The target was a bacterial protein, or one domain of it, containing a transcriptional coactivator p15 (PC4) C-terminal domain.

Target sequence: MKQVAQLDVTDNKRLVLSIGEFRGAERVDLRQYVKVKDTDEYIPTPKGINFSAEWIDDFVKMVEKLKEN

The site spanned strand residues, including K13, F22, R31, V34, K35, I43, P44 and N50, and loop residues such as N12, V36, K37, E41, P46 and K47. The binder was a 126-residue nanobody, numbered sequentially rather than by an antibody scheme.

Starting design: EVQLVESGGGVVQPGGSLRLSCAASGFTIGDYSMYWYRQAAGIERELIASIIEIDFTWYVDSVKGRFTISRDNSENTMYLQMNSLRAEDTGLYYCARRESDDVDRLVLSASDMAYWGQGTLVTVSS

A model of the two together, with the target as the first chain:
């Protein structure tokens, strides 16, 4: 999986958007990462979603509805 | 009762390989995030690998490409395959689990682990 974007929620939490092969299929992953104490490393947490890359256009349309409000 | 038992440690030469096991009882290992830590003499326990419920893995840079975390739910066991071992890999290796996967904590710390194994010693020397 390659990181495409991140949002720094706090100094210790990130929201990370990734794309690439996962378990033999092209997937998109949107996931909370948390800092490991006393390091600069962030690791994935169970809080996230993973979906088929074929749904990217639909996902973008869904997210764009937030701007219409 | 939740228990974690590590095994597979030993003495190996530089460049060698070892496979560590973490046998779990009292819970289903596939339902939790699981962690490998190591502790060299005089140093705090260091997180070196993790695997979350959907089998996403993470590795600290010093072991990336050399170590592989995995699990076998049918044996209720997690593994750490360690290849291309170096002298600096010497230490006690622990598996650990949190009480729950509540990730609202500010940072992940070893002090947040509710359950630890006893550790298995890995010695890399010529």
């Amino acid at each position: 999986m390659k990181q495409v974007a991140q949002l720094d929620v706090t100094d210790n939490k990130r929201l990370v958007l990734s794309i690439g092969e996962f378990r033999g299929a092209e997937r998109v992953d949107l996931r909370q990462y948390v800092k490991v104490k006393d390091t600069d490393e962030y690791i994935p947490t169970p809080k996230g979603i993973n979906f088929s890359a074929e749904w990217i256009d639909d996902f973008v349309k869904m997210v764009e509805k937030l701007k219409e409000n | 009762e939740v228990q974690l038992v590590e095994s597979g440690g030993g003495v190996v030469q530089p460049g060698g390989s070892l496979r560590l096991s973490c046998a779990a009882s009292g819970f289903t290992i596939g339902d939790y995030s699981m962690y490998w830590y190591r502790q060299a003499a005089g140093i705090e326990r260091e997180l070196i690998a993790s695997i979350i419920e959907i089998d996403f893995t993470w590795y600290v840079d010093s072991v990336k490409g050399r170590f592989t975390i995995s699990r076998d739910n049918s044996e209720n066991t997690m593994y750490l395959q360690m290849n291309s071992l170096r002298a600096e890999d010497t230490g006690l290796y622990y598996c650990a689990r949190r009480e729950s996967d509540d990730v609202d904590r500010l940072v992940l710390s070893a002090s947040d682990m509710a359950y630890w194994g006893q550790g298995t010693l890995v010695t890399v020397s010529s």

All structures were computed, and every statement about binding is a prediction from a modelled interface rather than a measurement. Each design was made from, and compared with, the running best. Initially this was the starting design, which could not be placed reliably on the target.

## Design 1: Y35R+D104L

Y35R+D104L was predicted to be deleterious. It put a positive charge in CDR1 and removed a negative one from CDR3, but with neither version reliably positioned, contacts could not explain the result.

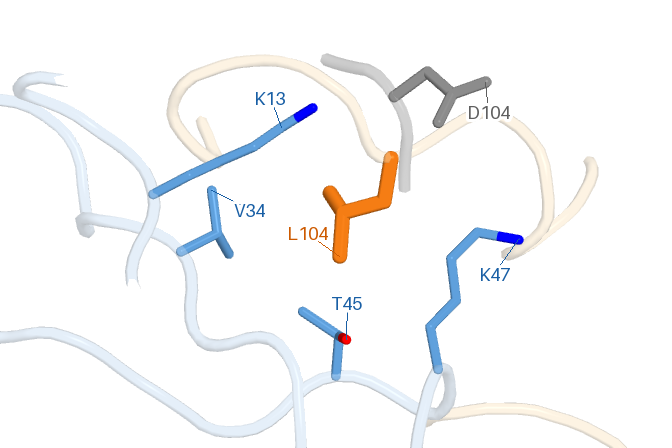
D104L near target K13, V34, T45 and K47, with the old side chain gray, the new one orange and target residues blue. Each close-up shows one of several predicted models, with close polar atoms joined by dashes; only those that persist from model to model count as bonds in the text.

## Design 2: D101I+L108D

With D101I+L108D, predicted binding was weaker. CDR3 lost a carboxylate at one position and gained one at another. The pose remained uncertain, and neither substitution could be blamed individually.

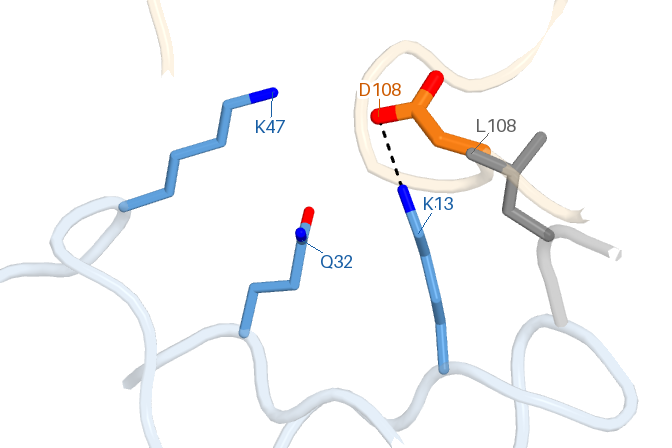
L108D near target K13, Q32 and K47, with the old binder laid onto the new pose.

## Design 3: L108W

L108W was predicted to be neutral. A bulky aromatic side chain in CDR3 left the binding mode unresolved, and the starting design remained the running best.

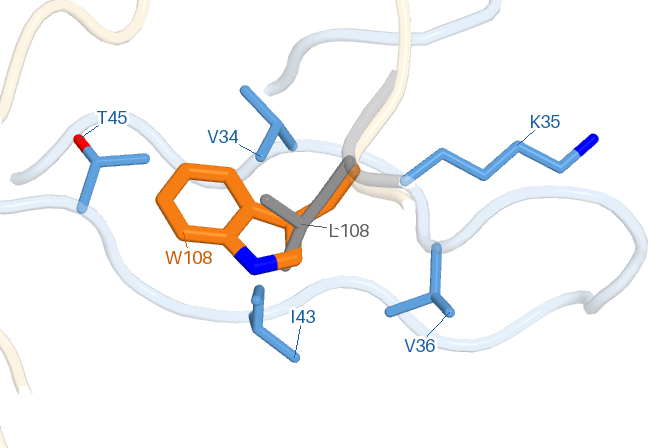
L108W with target V34, K35, V36 and I43.

## Design 4: S33A+L106D

The modelled interface improved with S33A+L106D, which became the running best. The nanobody now adopted a credible pose: A33 in CDR1 rested against target P46, while D106 in CDR3 grazed target T10, N12, K13, V34 and K35. Alanine suits a nonpolar proline ring, and aspartate plausibly suited its largely polar, lysine-bearing surroundings better than leucine, although their contributions were not separated.

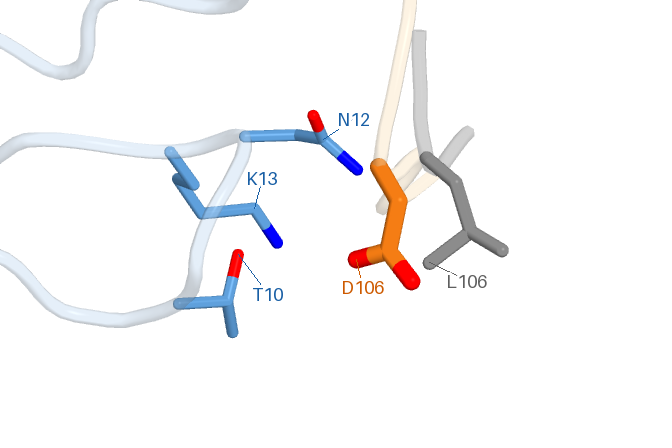
L106D beside target T10, N12 and K13.

## Design 5: S50E

S50E left predicted binding about the same and was not retained. In CDR2, glutamate reached target I43, which serine had only brushed. Binder V107 gained contact with target K35, but binder I52, I54 and F56 each lost an interaction, possibly cancelling the gains.

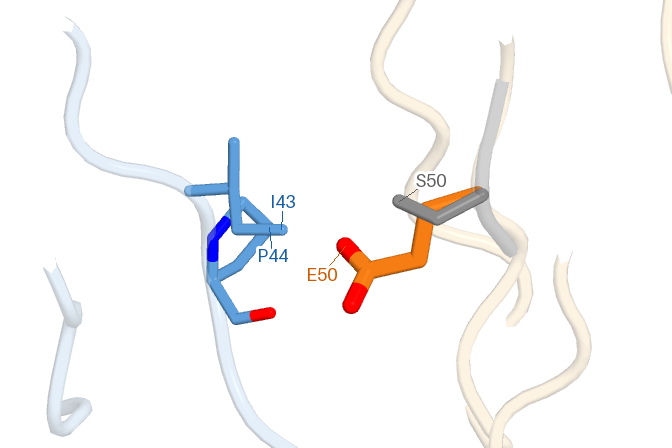
S50E beside target I43 and P44.

## Design 6: L108F

The predicted effect of L108F was neutral, so leucine stayed. Both residues formed main-chain hydrogen bonds with the backbone of target K35 and K37. Phenylalanine extended the nonpolar contact from target I43 to V34 and V36, but packing shifted elsewhere and no net benefit emerged.

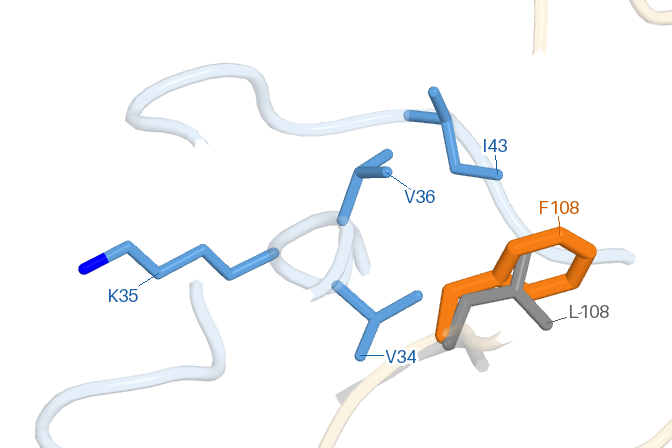
L108F with target V34, K35, V36 and I43.

## Design 7: D104E

Predicted binding was essentially unchanged by D104E, which was set aside. In CDR3, aspartate had formed a salt bridge with target K13, whereas glutamate held no persistent contact. The retained negative charge may still have complemented the nearby lysines.

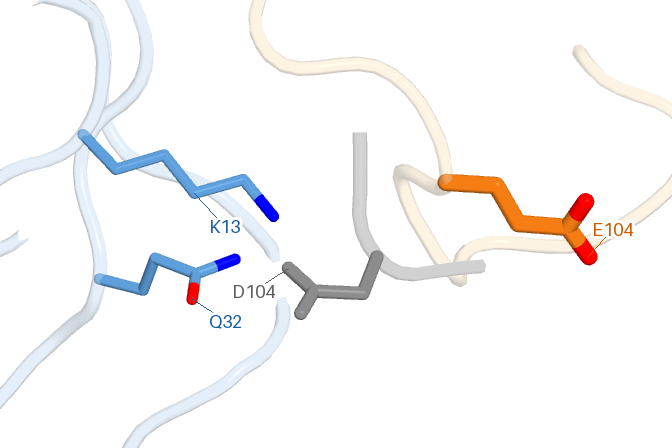
D104E near target K13 and Q32.

## Design 8: I52K

I52K was predicted to be strongly deleterious. In CDR2, isoleucine had nestled against target R31, P44, T45 and P46; with lysine, the nanobody could no longer be placed reliably. A positive charge was probably poorly tolerated between an arginine and nonpolar proline rings.

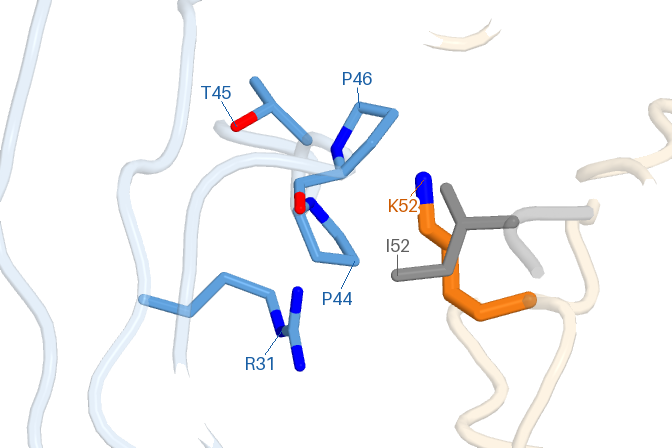
I52K among target R31, P44, T45 and P46.

## Design 9: I54L+D101I

I54L+D101I weakened predicted binding, and the pose became uncertain. Previously, I54 in CDR2 had contacted target R31 and made a backbone hydrogen bond to target R23, while D101 in CDR3 lay against target P46. This design alone could not show which substitution was responsible.

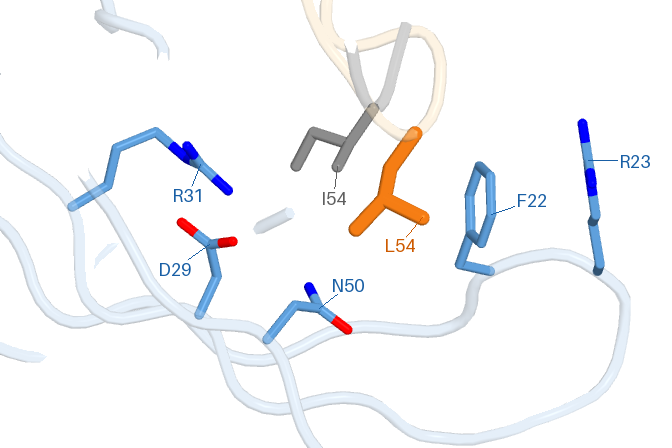
I54L with target F22, R23, R31 and N50.

## Design 10: E53A

The modelled interface was no better or worse with E53A, and glutamate was kept. Shortening this CDR2 side chain removed its contact with target P46, which therefore seemed dispensable, although a new hydrogen bond between binder D104 and target Q32 may have compensated.

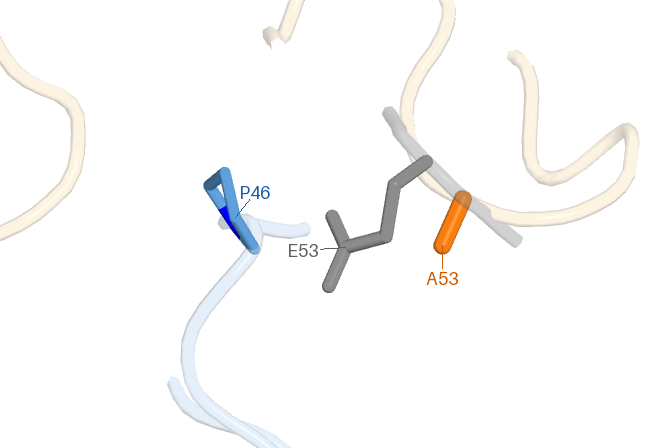
E53A near target P46.

## Design 11: I54L

Alone, I54L was predicted to be neutral and was not carried forward. Leucine exchanged the interactions with target R23 and R31 for packing against F22 and N50. The deterioration in design 9 thus probably arose from D101I or from the combination.

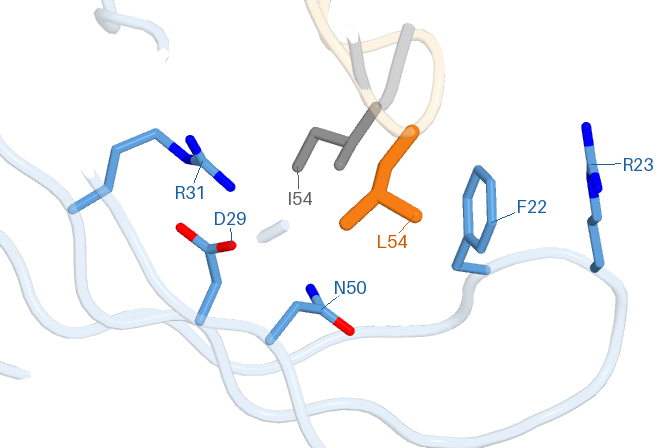
I54L among target F22, R23, D29, R31 and N50.

## Design 12: F56I

F56I strengthened predicted binding and entered the running best. The smaller CDR2 side chain kept contact with target R31 and P44 but gave up F22 and D29. Meanwhile, binder I54 reached target N50, binder W58 met target P44, and binder D104 formed a salt bridge with target K47. Despite some losses elsewhere, removing the ring may have let the loops settle more favourably.

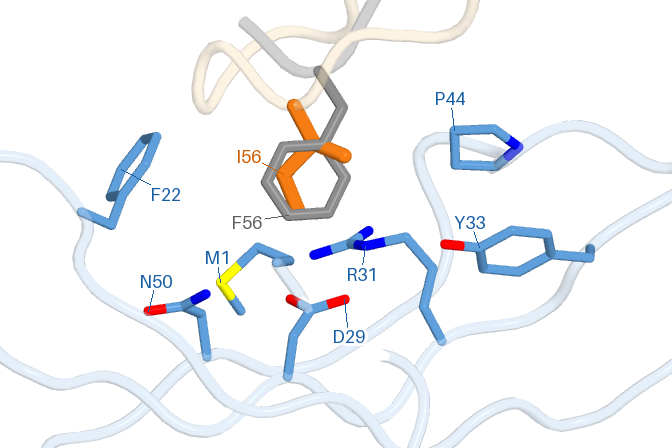
F56I with target F22, D29, R31 and P44.

## Design 13: V107N

The modelled interface deteriorated with V107N. In CDR3, valine had lain against target N12, K35 and K37, and asparagine lost the K35 contact. A polar amide was presumably a poorer partner for the hydrocarbon portions of these lysines.

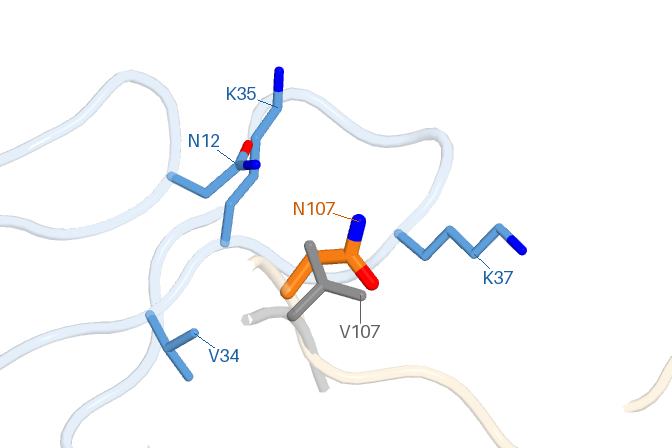
V107N beside target N12, K35 and K37.

## Design 14: W58Y

W58Y gave weaker predicted binding. This CDR2 tryptophan had spanned target E41, I43 and P44, whereas tyrosine no longer reached E41. The broader indole ring appeared to cover this stretch better.

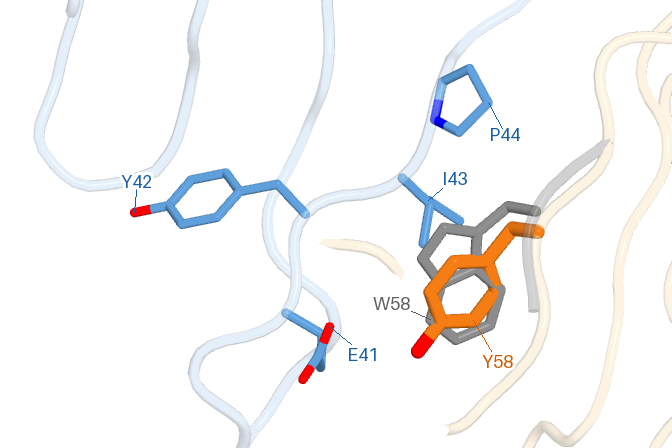
W58Y along target E41, Y42, I43 and P44.

## Design 15: Y35F+W58Y

Predicted binding was much weaker with Y35F+W58Y, and no dependable pose remained. Binder Y35 had only skimmed target I43, which binder W58 also contacted. Because W58Y alone cost less, the Y35 hydroxyl seemed to matter in this combination, though its light contact did not explain why.

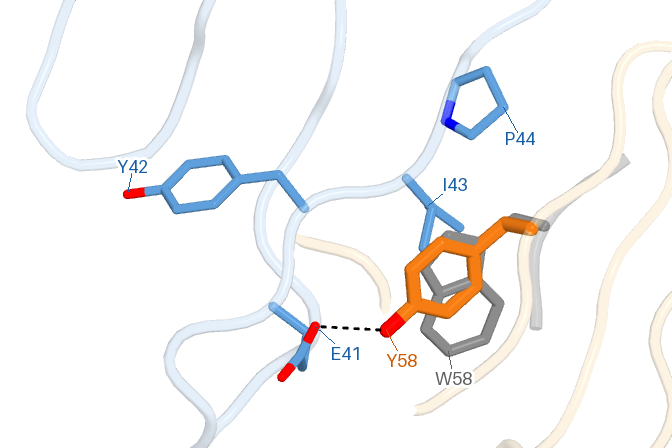
W58Y with target E41, Y42, I43 and P44.

## Design 16: D102A+D106E

The CDR3 pair D102A+D106E was predicted to be deleterious. Alanine lost the marginal contact of binder D102 with target K47, and the longer E106 hydrogen-bonded to target T10 instead of N12. Either the lost charge or the redirected bond could have been responsible.

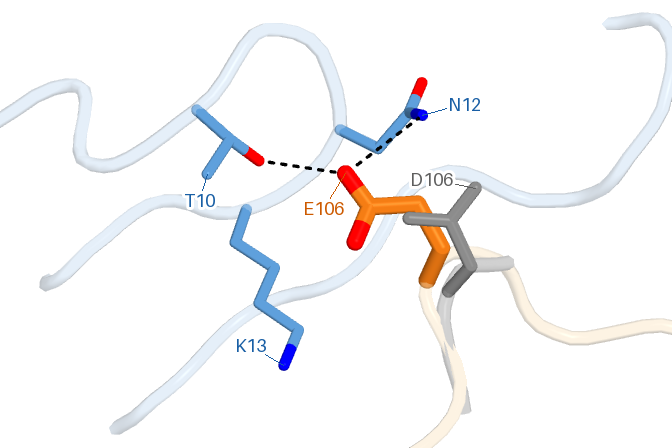
D106E near target T10, N12 and K13.

## Design 17: D104R

D104R caused the modelled interface to deteriorate. Aspartate had formed salt bridges with target K13 and K47 and a hydrogen bond with Q32; arginine found no stable partner. Since glutamate had been tolerated earlier, charge reversal beside the lysines was the likely cause.

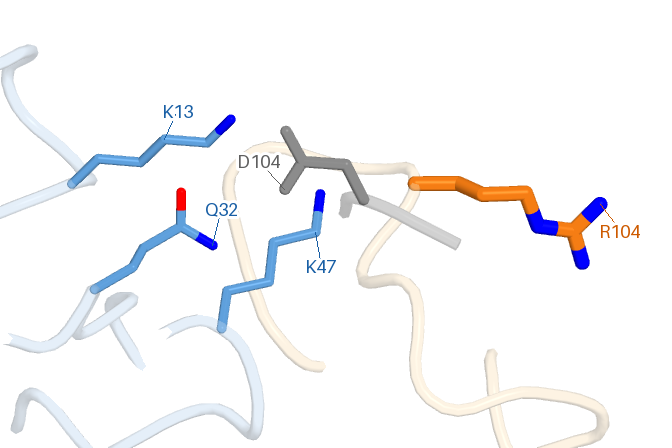
D104R near target K13, Q32 and K47.

## Design 18: I54F

I54F was predicted to be beneficial and joined the running best. Phenylalanine kept contact with target N50 and traded R31 for F22, while binder E53 formed a salt bridge with target R31. Leucine had produced similar contacts without benefit, suggesting that aromatic packing against target F22 mattered, although leucine was tested before F56I.

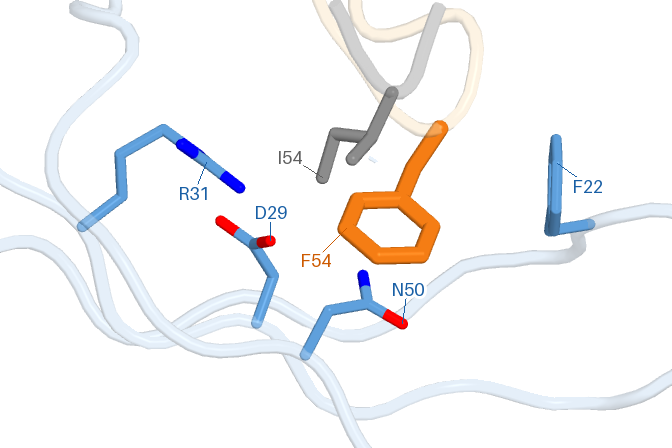
I54F among target F22, D29, R31 and N50.

## Design 19: R105L+L108I

R105L+L108I produced stronger predicted binding, and both substitutions were retained. Binder I108 preserved the backbone pairing with target K35 and K37 and extended its packing from I43 to V34 and V36. Binder position 105 remained peripheral, but leucine removed a positive charge near target K13. Phenylalanine at 108 had made the same contacts without benefit, so side-chain shape or reduced repulsion may have contributed; neither substitution was tested alone.

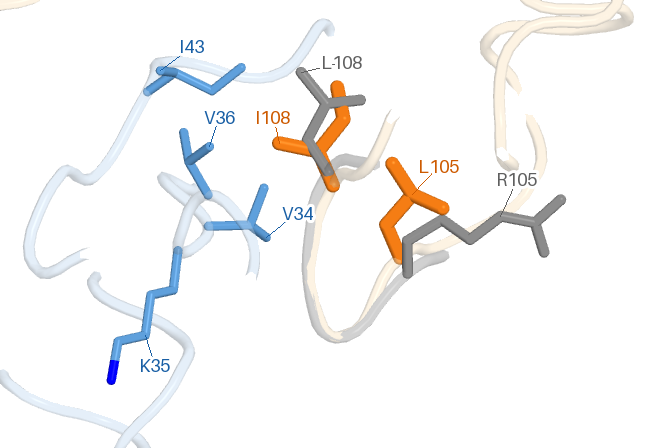
L108I and R105L with target V34, K35, V36 and I43.

## The resulting interface

Design 19 was the best overall, carrying S33A+I54F+F56I+R105L+L106D+L108I. Its interface was confidently modelled, and its predicted binding was far stronger than that of the starting design.

Final design: EVQLVESGGGVVQPGGSLRLSCAASGFTIGDYAMYWYRQAAGIERELIASIIEFDITWYVDSVKGRFTISRDNSENTMYLQMNSLRAEDTGLYYCARRESDDVDLDVISASDMAYWGQGTLVTVSS

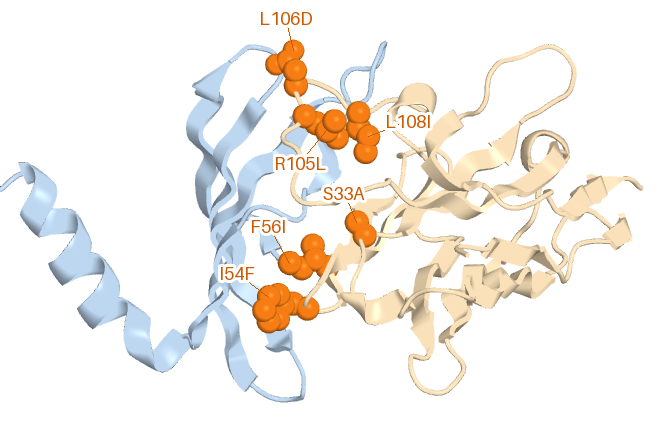
The final complex, with the target pale blue, the binder pale orange and side chains differing from the start as orange spheres.

In CDR2, the predictions favoured nonpolar side chains of particular shapes: isoleucines at 52 and 56 against target R31 and P44, phenylalanine at 54 against target F22 and N50, and tryptophan at 58 across target E41 to P44. In CDR3, they favoured valine at 107 against target K35 and K37, and a hydrophobic residue at 108 covering target V34, V36 and I43 while pairing backbone to backbone. An acidic residue at 104 complemented target K13 and K47, and aspartate at 106 hydrogen-bonded to target N12.

The predictions disfavoured positive charge at binder positions 52 and 104, a polar amide at 107 and a smaller ring at 58. Replacing binder Y35, D101 or D102 also appeared risky, although that evidence came only from paired substitutions.